Client: How does a nanobody grip a site where greasy helical side chains lie among charged ones? The target is a PD-(D/E)XK endonuclease-like domain-containing protein from unclassified Theionarchaea, possibly just one domain.

Target: MRMEKTFYHGIPYTFLFDEKKIKESENHHKGKFLTYSQNLLETRLPDGFSHPPRASRMRFPRLKCYEIDHPLREFAQYAHRVSLEGSRHERMETFLMLSDRASVAVEVPVWMTPKESQLFDSNLTGHIDLVRLTDKIEIWDYKPYASREIFACCQVYWYCRMLSTRLRIDIDEFRCGFFDAYNVYVIEPEYVPFQKTLKDYF

Starting nanobody: QVQLQESGGGLVQPGGSLRLSCAASGSIPNILNMGWYRQVPGKERELVATISVIGETTFADSARGRFTISRGNAKNTVYLQMNNLKPEDTAVYYCWSTSVEQLRGETWGQGTQVTVSS

Computed backbone of the complex, before any changes:
Amino acid sequence: MRMEKTFYHGIPYTFLFDEKKIKESENHHKGKFLTYSQNLLETRLPDGFSHPPRASRMRFPRLKCYEIDHPLREFAQYAHRVSLEGSRHERMETFLMLSDRASVAVEVPVWMTPKESQLFDSNLTGHIDLVRLTDKIEIWDYKPYASREIFACCQVYWYCRMLSTRLRIDIDEFRCGFFDAYNVYVIEPEYVPFQKTLKDYF
Amino acid sequence: QVQLQESGGGLVQPGGSLRLSCAASGSIPNILNMGWYRQVPGKERELVATISVIGETTFADSARGRFTISRGNAKNTVYLQMNNLKPEDTAVYYCWSTSVEQLRGETWGQGTQVTVSS
Repeated sequence: MRMEKTFYHGIPYTFLFDEKKIKESENHHKGKFLTYSQNLLETRLPDGFSHPPRASRMRFPRLKCYEIDHPLREFAQYAHRVSLEGSRHERMETFLMLSDRASVAVEVPVWMTPKESQLFDSNLTGHIDLVRLTDKIEIWDYKPYASREIFACCQVYWYCRMLSTRLRIDIDEFRCGFFDAYNVYVIEPEYVPFQKTLKDYF
Repeated sequence: QVQLQESGGGLVQPGGSLRLSCAASGSIPNILNMGWYRQVPGKERELVATISVIGETTFADSARGRFTISRGNAKNTVYLQMNNLKPEDTAVYYCWSTSVEQLRGETWGQGTQVTVSS
């Protein structure tokens, strides 16, 4: 069953998840992700979703991205052959939710409080474009010109940190990246020491 | 709208094989996933196997290694090859598909009985 909720912070974000696909997943953490998603239907998001800091605006830490072969490239290519309504992102996300059994949620709100991040004075927030459940919890950002992206690694790293925090799941259970119809890039998520990084970036 | 028609069910001895077929008609270009679910009386339908529009497959633990799924070149047919069948595989098998035209994106066949018994 697909469930949705629209959140408004300047523009609308429609969080959507598929309970059936989550329950059918072989990922060991599917129960935690299902519970998180169901709770979001009844929960007000923390303050700060309309204000910095936002994961989409992060420019640190600098992480190495690697191109890989991944089904998302082929799905993204196929998405161009199907007539769907909406923006470019909405069409891609709708297509993946309909066609990819591992794609279980889109526009997933995530955050970290100042206590949790120990880096910011206010909440760090974001909306993850796509969550897939495989042997890993996969976090994906759709970037139509993925090979030209400079800061997408930073963005997906913070999505990973925030979702890891919300679910209380170790960061090494995640695979994180960004993609288009031509290329798929991943990062190796790891814990960056905040004290050094904070001074280097501010 | 998509319609699904199953064939190939029947009675087979333990250790035997069956091949299920399902043909889709109607809005064929809009079909995305095809696959198979099964149901034992008194239980919910459960996943057996799926195949996506790009050929990615999924299998339930109970099916992995024994069953294979394939899709015809026109993407309007799906086949389930079931090998080394066990009495626990006895169920009604339903063809299933998703498409872009349907509000929830799912279509079900009427089901075909598979019975594994000596």

Consultant: It has to cover nonpolar surface without stranding charges. Every structure and outcome here is a computed prediction, untested by experiment. Numbering runs sequentially along each chain, with no antibody scheme. Each step alters the template, the best design so far.

Client: In the binder's CDR1, Leu32 rests on the target's Leu98 and Ser99; in CDR2, Val53 meets target Tyr78. Which way does affinity move with p.Leu32Tyr and p.Val53Met?

Consultant: Downward, by prediction. Met53 still reaches Tyr78, but Tyr32 finds no stable partner, perhaps because its ring fits poorly.

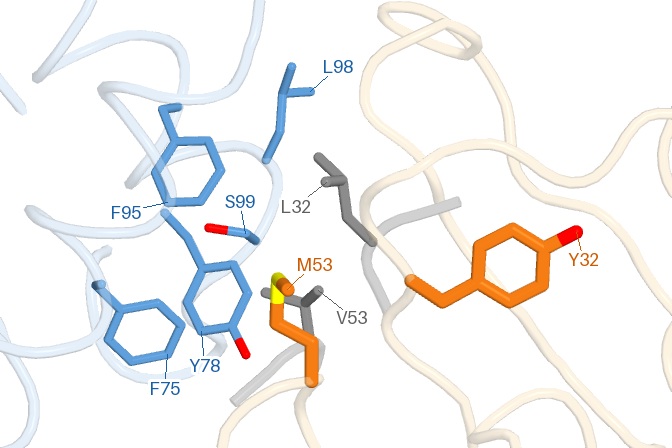
Changes p.Leu32Tyr and p.Val53Met near Tyr78, Leu98 and Ser99, with old side chains gray, new ones orange and target residues blue. Here and below, any dashes link polar atoms that lie close in one sampled model; a bond that most other predictions lack is treated as absent in the text.

Client: CDR2's Ser52 lies against target Phe75. Would binding be better or worse after p.Ser52Thr with p.Val53Ile, at the Tyr78 contact?

Consultant: Worse, the prediction says. Both keep their partners, but binder Thr58 leaves target Arg101. The added bulk may nudge the loop.

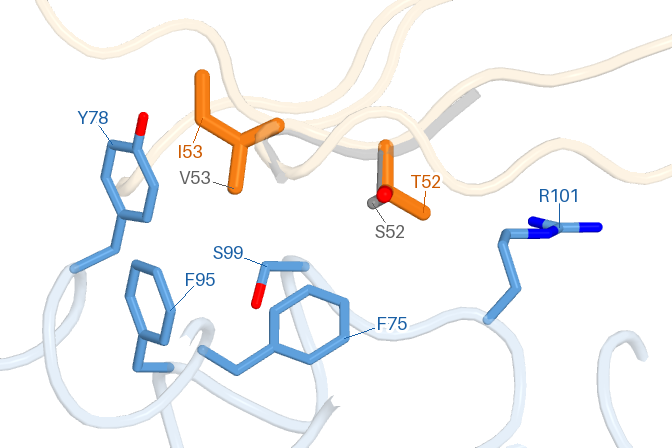
Changes p.Ser52Thr and p.Val53Ile beside Phe75 and Tyr78.

Client: Next to Val53, Ile54 nestles among the target's helical Pro71, Glu74, Phe75 and Tyr78. Is p.Val53Leu with p.Ile54Trp neutral?

Consultant: No, it is predicted to be highly detrimental, with no reliable binding arrangement. Tryptophan may be too large there.

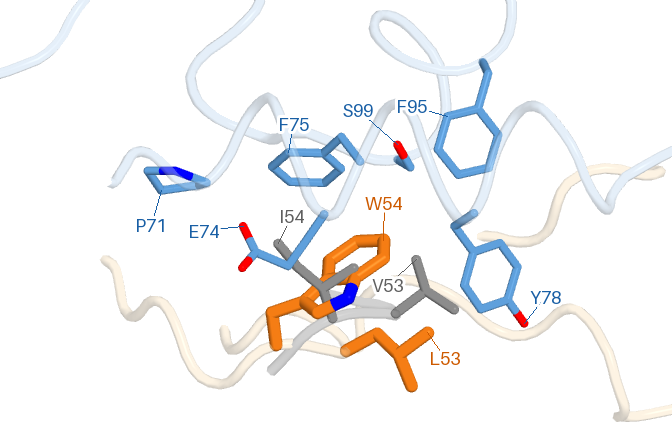
Changes p.Val53Leu and p.Ile54Trp near Pro71, Glu74, Phe75 and Tyr78.

Client: Leu32 covers Leu98 and Ser99, while CDR2's Thr50 grazes Arg101. Does binding survive p.Leu32Ile and p.Thr50Trp intact?

Consultant: No, it weakens in the model. Trp50 reaches target Asp100 and Arg101, but binder Trp96 loses Arg101 and Ile32 keeps only Ser99. The gains seemingly fail to repay those losses.

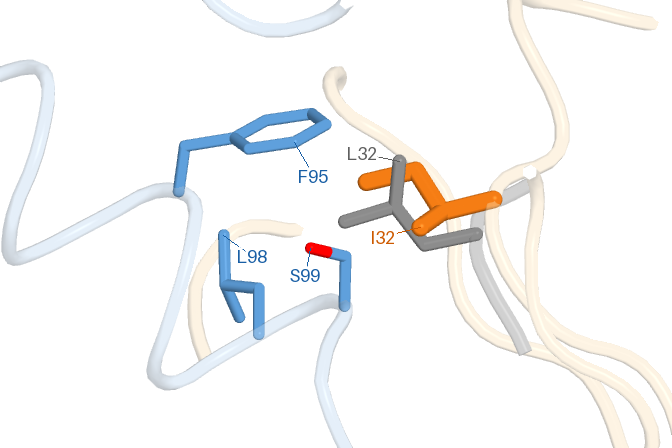
Change p.Leu32Ile beside Phe95, Leu98 and Ser99.

Client: My budget covers only improvements. Does p.Ile54Phe, in that helical niche, qualify together with p.Thr58Asp, where CDR2 leans on Arg101?

Consultant: It doesn't; predicted binding falls sharply, and no dependable pose emerges. Aspartate could in principle suit arginine, so I suspect the ring at 54, though neither change is isolated.

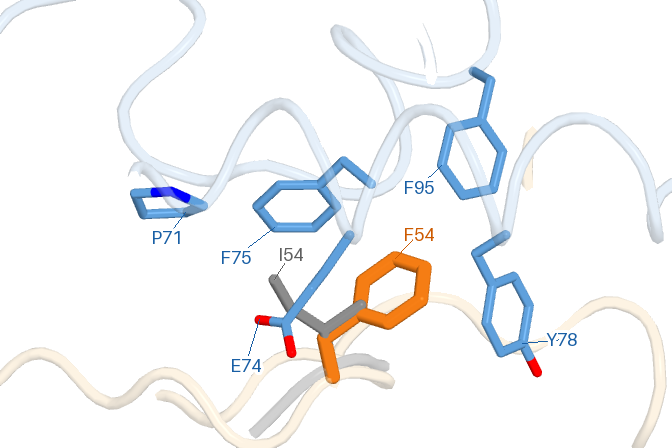
Change p.Ile54Phe, overlaid on the template's pose, near Pro71, Phe75 and Tyr78.

Client: Ser52 touches Phe75, and CDR3's Arg104 skims target Arg2. Where does affinity go with p.Ser52Val and p.Arg104Lys?

Consultant: Down, as modelled. Lys104 gains a salt bridge to target Glu4, but Val52 extends to Arg101 and Thr58 loses that contact. Crowding at 52 may outweigh the bridge.

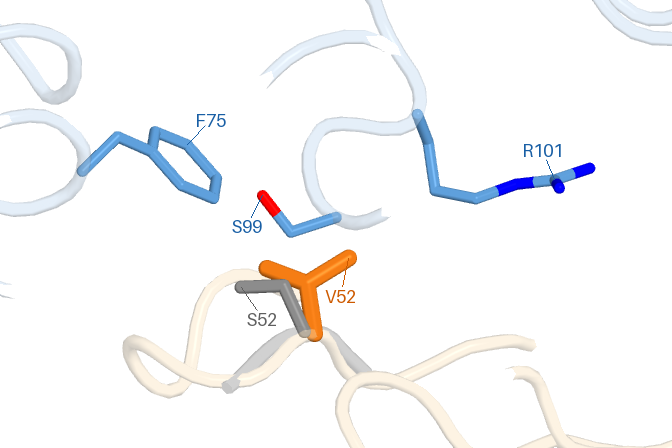
Change p.Ser52Val beside Phe75 and Arg101.

Client: Val53 meets Tyr78, and Ile54's neighbours include Glu74. Better or worse after p.Val53Leu and p.Ile54Arg?

Consultant: Far worse, computationally, with no trustworthy placement. Despite the nearby acid, this spot probably prefers a compact hydrophobic residue, although Leu53 could share the blame.

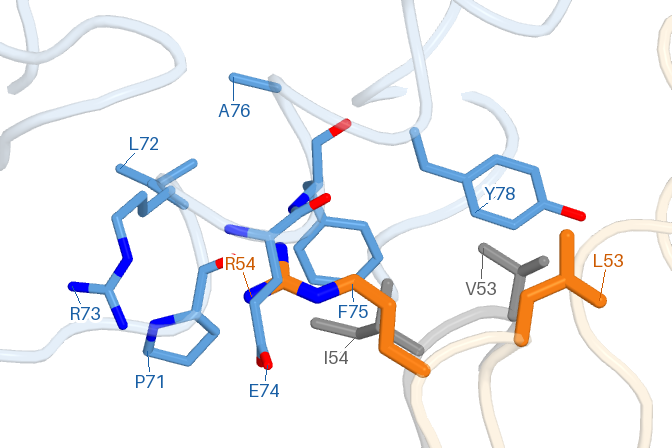
Changes p.Val53Leu and p.Ile54Arg, overlaid on the template's pose, near Glu74, Phe75 and Tyr78.

Client: CDR2's Glu56 sits on Pro71, and CDR3's Leu103 brushes Arg2. Is p.Glu56Tyr with p.Leu103Val neutral?

Consultant: No, it's predicted to be beneficial, and becomes the template. Tyr56 covers Pro71 and Phe75, Val103's backbone hydrogen-bonds to Arg2, and Leu32 adds target Phe95. Aromatic rings pack well against proline, but either change could be responsible.

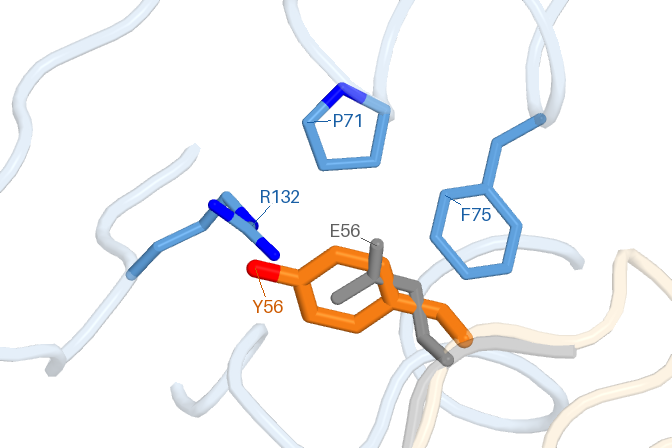
Change p.Glu56Tyr beside Pro71 and Phe75.

Client: CDR1's Asn33 touches Ser99, and Tyr56 now spans Pro71 and Phe75. Does binding survive p.Asn33Gln and p.Tyr56Arg?

Consultant: No, expected binding weakens greatly. Without a credible pose, there are no contacts to explain why.

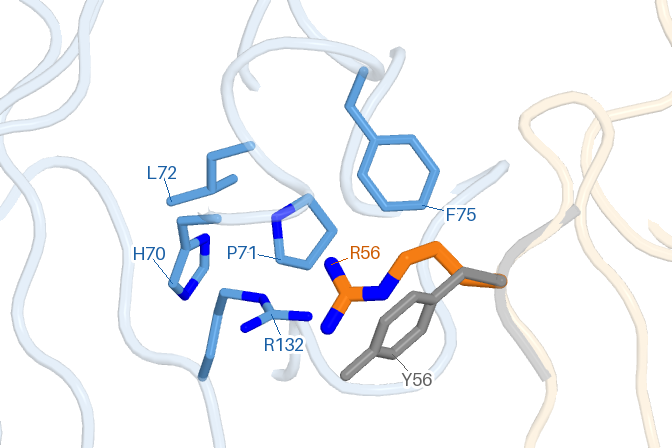
Change p.Tyr56Arg, overlaid on the template's pose, near Pro71 and Phe75.

Client: Does p.Asn33Asp, at the Ser99 contact, earn its budget with p.Ser52Tyr, at the Phe75 contact?

Consultant: It doesn't; predicted binding drops. Asp33 hydrogen-bonds to Ser99, and Tyr52 adds target Asp100, Arg101 and Phe202. Yet binder Tyr56 loses Phe75, Thr58 loses Arg101 and framework Leu47 loses target Glu24, suggesting the ring displaces the binder.

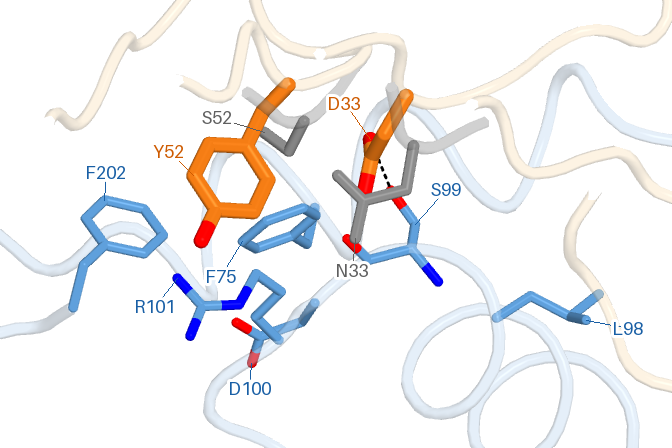
Changes p.Asn33Asp and p.Ser52Tyr near Phe75, Ser99, Arg101 and Phe202.

Client: With Ser52 on Phe75 and Arg104 at the fringe of Arg2, which way do p.Ser52Asp and p.Arg104Glu move affinity?

Consultant: Steeply downward, by prediction. Glu104 hardly engages Arg2, while Leu32 loses Phe95 and Tyr56 loses Phe75. Asp52 stays against Phe75, a likely costly place for a charge.

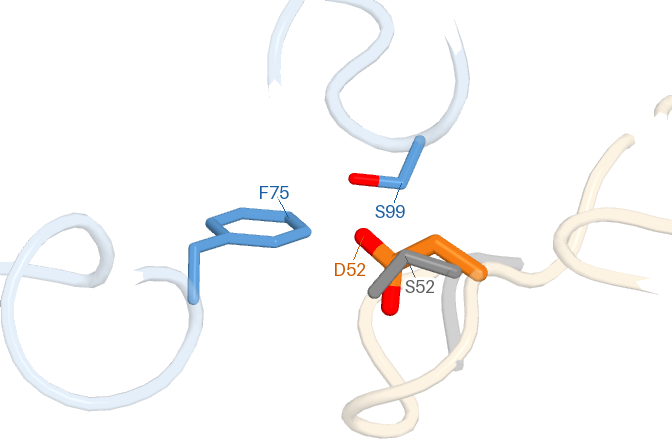
Change p.Ser52Asp beside Phe75 and Ser99.

Client: Starting from those same light contacts, Asn33 on Ser99 and Arg104 near Arg2, would p.Asn33Glu with p.Arg104Lys bind better or worse?

Consultant: Better, in the model, so both carry forward. Glu33 forms a salt bridge with Arg101 and Lys104 with Glu4, though Tyr56 gives up Phe75 and Trp96 gives up Arg101. Glutamate plausibly supplies the reach that aspartate lacks and the charge that glutamine lacks.

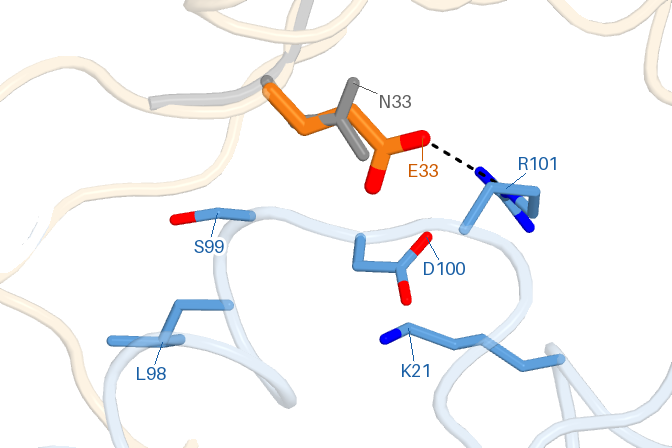
Change p.Asn33Glu beside Ser99 and Arg101.

Client: Leu32 touches Phe95, Leu98 and Ser99; CDR3's Val100 touches target loop residues Val82 and Leu84. Is p.Leu32Val with p.Val100Leu neutral?

Consultant: Yes, roughly neutral as computed, and the template stays. Val32 loses Phe95 and Leu100 loses Leu84, but Tyr56 regains Phe75 and framework Asp61 engages target Glu26, possibly compensating.

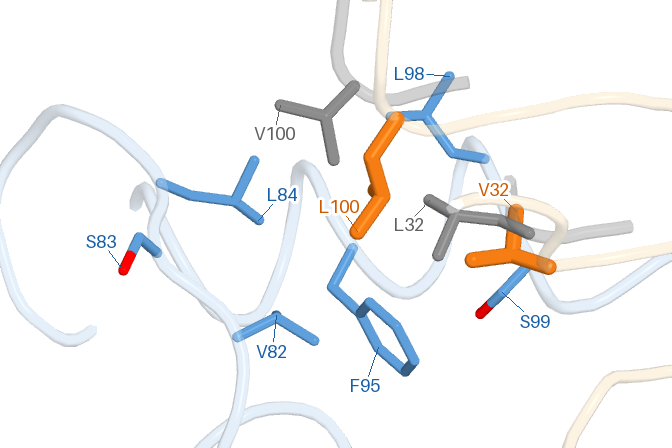
Changes p.Leu32Val and p.Val100Leu near Val82, Leu84, Phe95 and Leu98.

Client: Tyr56 rests on Pro71, and Lys104 pairs with Glu4. Does binding survive p.Tyr56His and p.Lys104Asn?

Consultant: Yes, predicted binding is about intact, though we keep the template. His56 makes no lasting contact, and Asn104 takes over Val103's backbone hydrogen bond to Arg2. Apparently neither the tyrosine's packing nor the Glu4 bridge is indispensable.

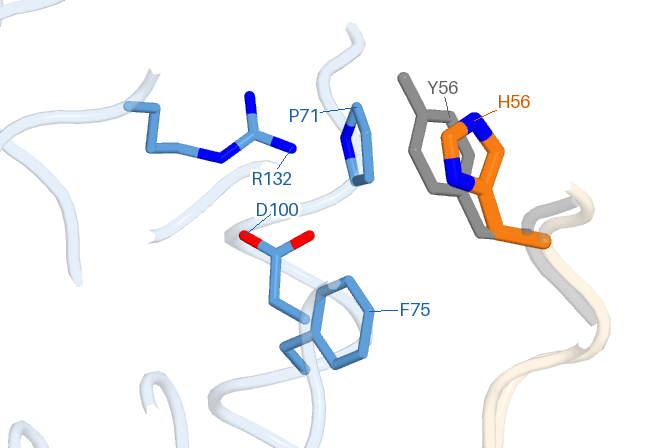
Change p.Tyr56His near Pro71 and Phe75.

Client: In CDR3, Lys104 bridges to Glu4 and Glu106 to target Lys20. Does p.Lys104Phe with p.Glu106Asp merit funding?

Consultant: It does; predicted binding rises, giving a new template. Phe104 lies across the strand residues Arg2, Glu4 and Leu16, while Asp106 pairs with both Arg2 and Lys20. Broader packing and the extra charge pairing may both help.

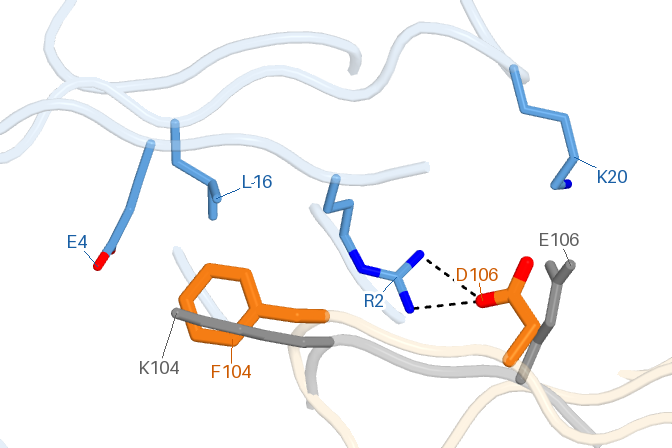
Changes p.Lys104Phe and p.Glu106Asp beside Arg2, Glu4, Leu16 and Lys20.

Client: Leu32 holds Phe95, Leu98 and Ser99, and CDR3's Gly105 hydrogen-bonds to Arg2 through its backbone. Where does affinity go with p.Leu32Met and p.Gly105Asn?

Consultant: Essentially nowhere, by prediction, so the template stands. Met32 adds Val82, while Asn105 loses the hydrogen bond. The effects may cancel.

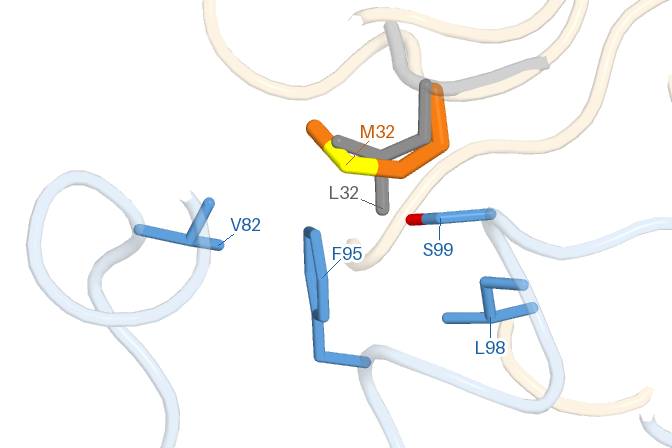
Change p.Leu32Met among Val82, Phe95, Leu98 and Ser99.

Client: Thr50 scarcely reaches Arg101, while Tyr56 now contacts Pro71 and hydrogen-bonds to Glu74. Better or worse after p.Thr50Trp and p.Tyr56Arg?

Consultant: Worse, the model suggests. Arg56 forms a salt bridge with Glu74 and Trp50 presses on Arg101, but Glu33 loses its bridge there. As with Trp96 earlier, Trp50 seems to evict another partner of Arg101.

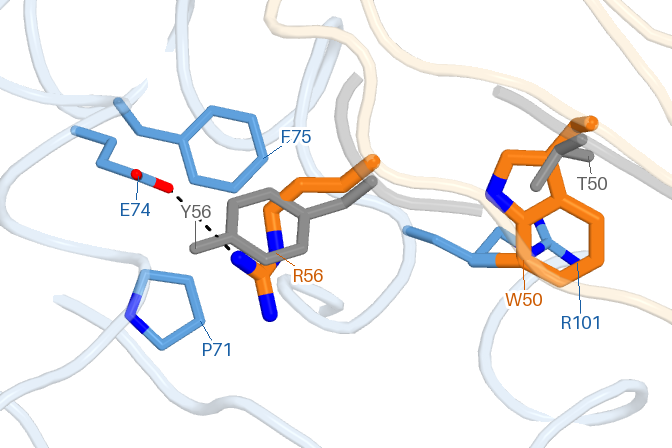
Changes p.Thr50Trp and p.Tyr56Arg near Pro71, Glu74, Phe75 and Arg101.

Client: Which design comes out best?

Consultant: The one carrying p.Asn33Glu, p.Glu56Tyr, p.Leu103Val, p.Arg104Phe and p.Glu106Asp. Its predicted binding is far better than the starting design's, with a confidently modelled interface.

Sequence: QVQLQESGGGLVQPGGSLRLSCAASGSIPNILEMGWYRQVPGKERELVATISVIGYTTFADSARGRFTISRGNAKNTVYLQMNNLKPEDTAVYYCWSTSVEQVFGDTWGQGTQVTVSS

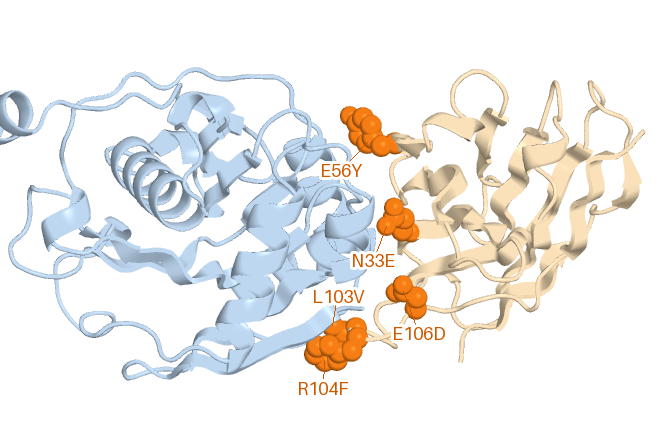
The whole final complex, target pale blue and binder pale orange, with side chains differing from the start as orange spheres.

Client: So what does this target want?

Consultant: On the helical patch around Phe75 and Tyr78, the predictions favor a compact CDR2: small Ser52, hydrophobic Val53 and Ile54, with Tyr56 over Pro71. An aliphatic residue at binder position 32 covers Leu98 and Ser99, and Glu33 complements Arg101. In CDR3, they favor Phe104 on the strands, Asp106 between Arg2 and Lys20, and backbone hydrogen bonds to Arg2. Framework Tyr37 and Arg64 retain polar links to target Lys20 and Glu24, and to Glu26, respectively.

They disfavor enlarging or charging 52, aromatics or arginine at 54, tryptophan at 50, tyrosine at 32 and arginine at 56. Since every step pairs two changes, these individual preferences remain inferences.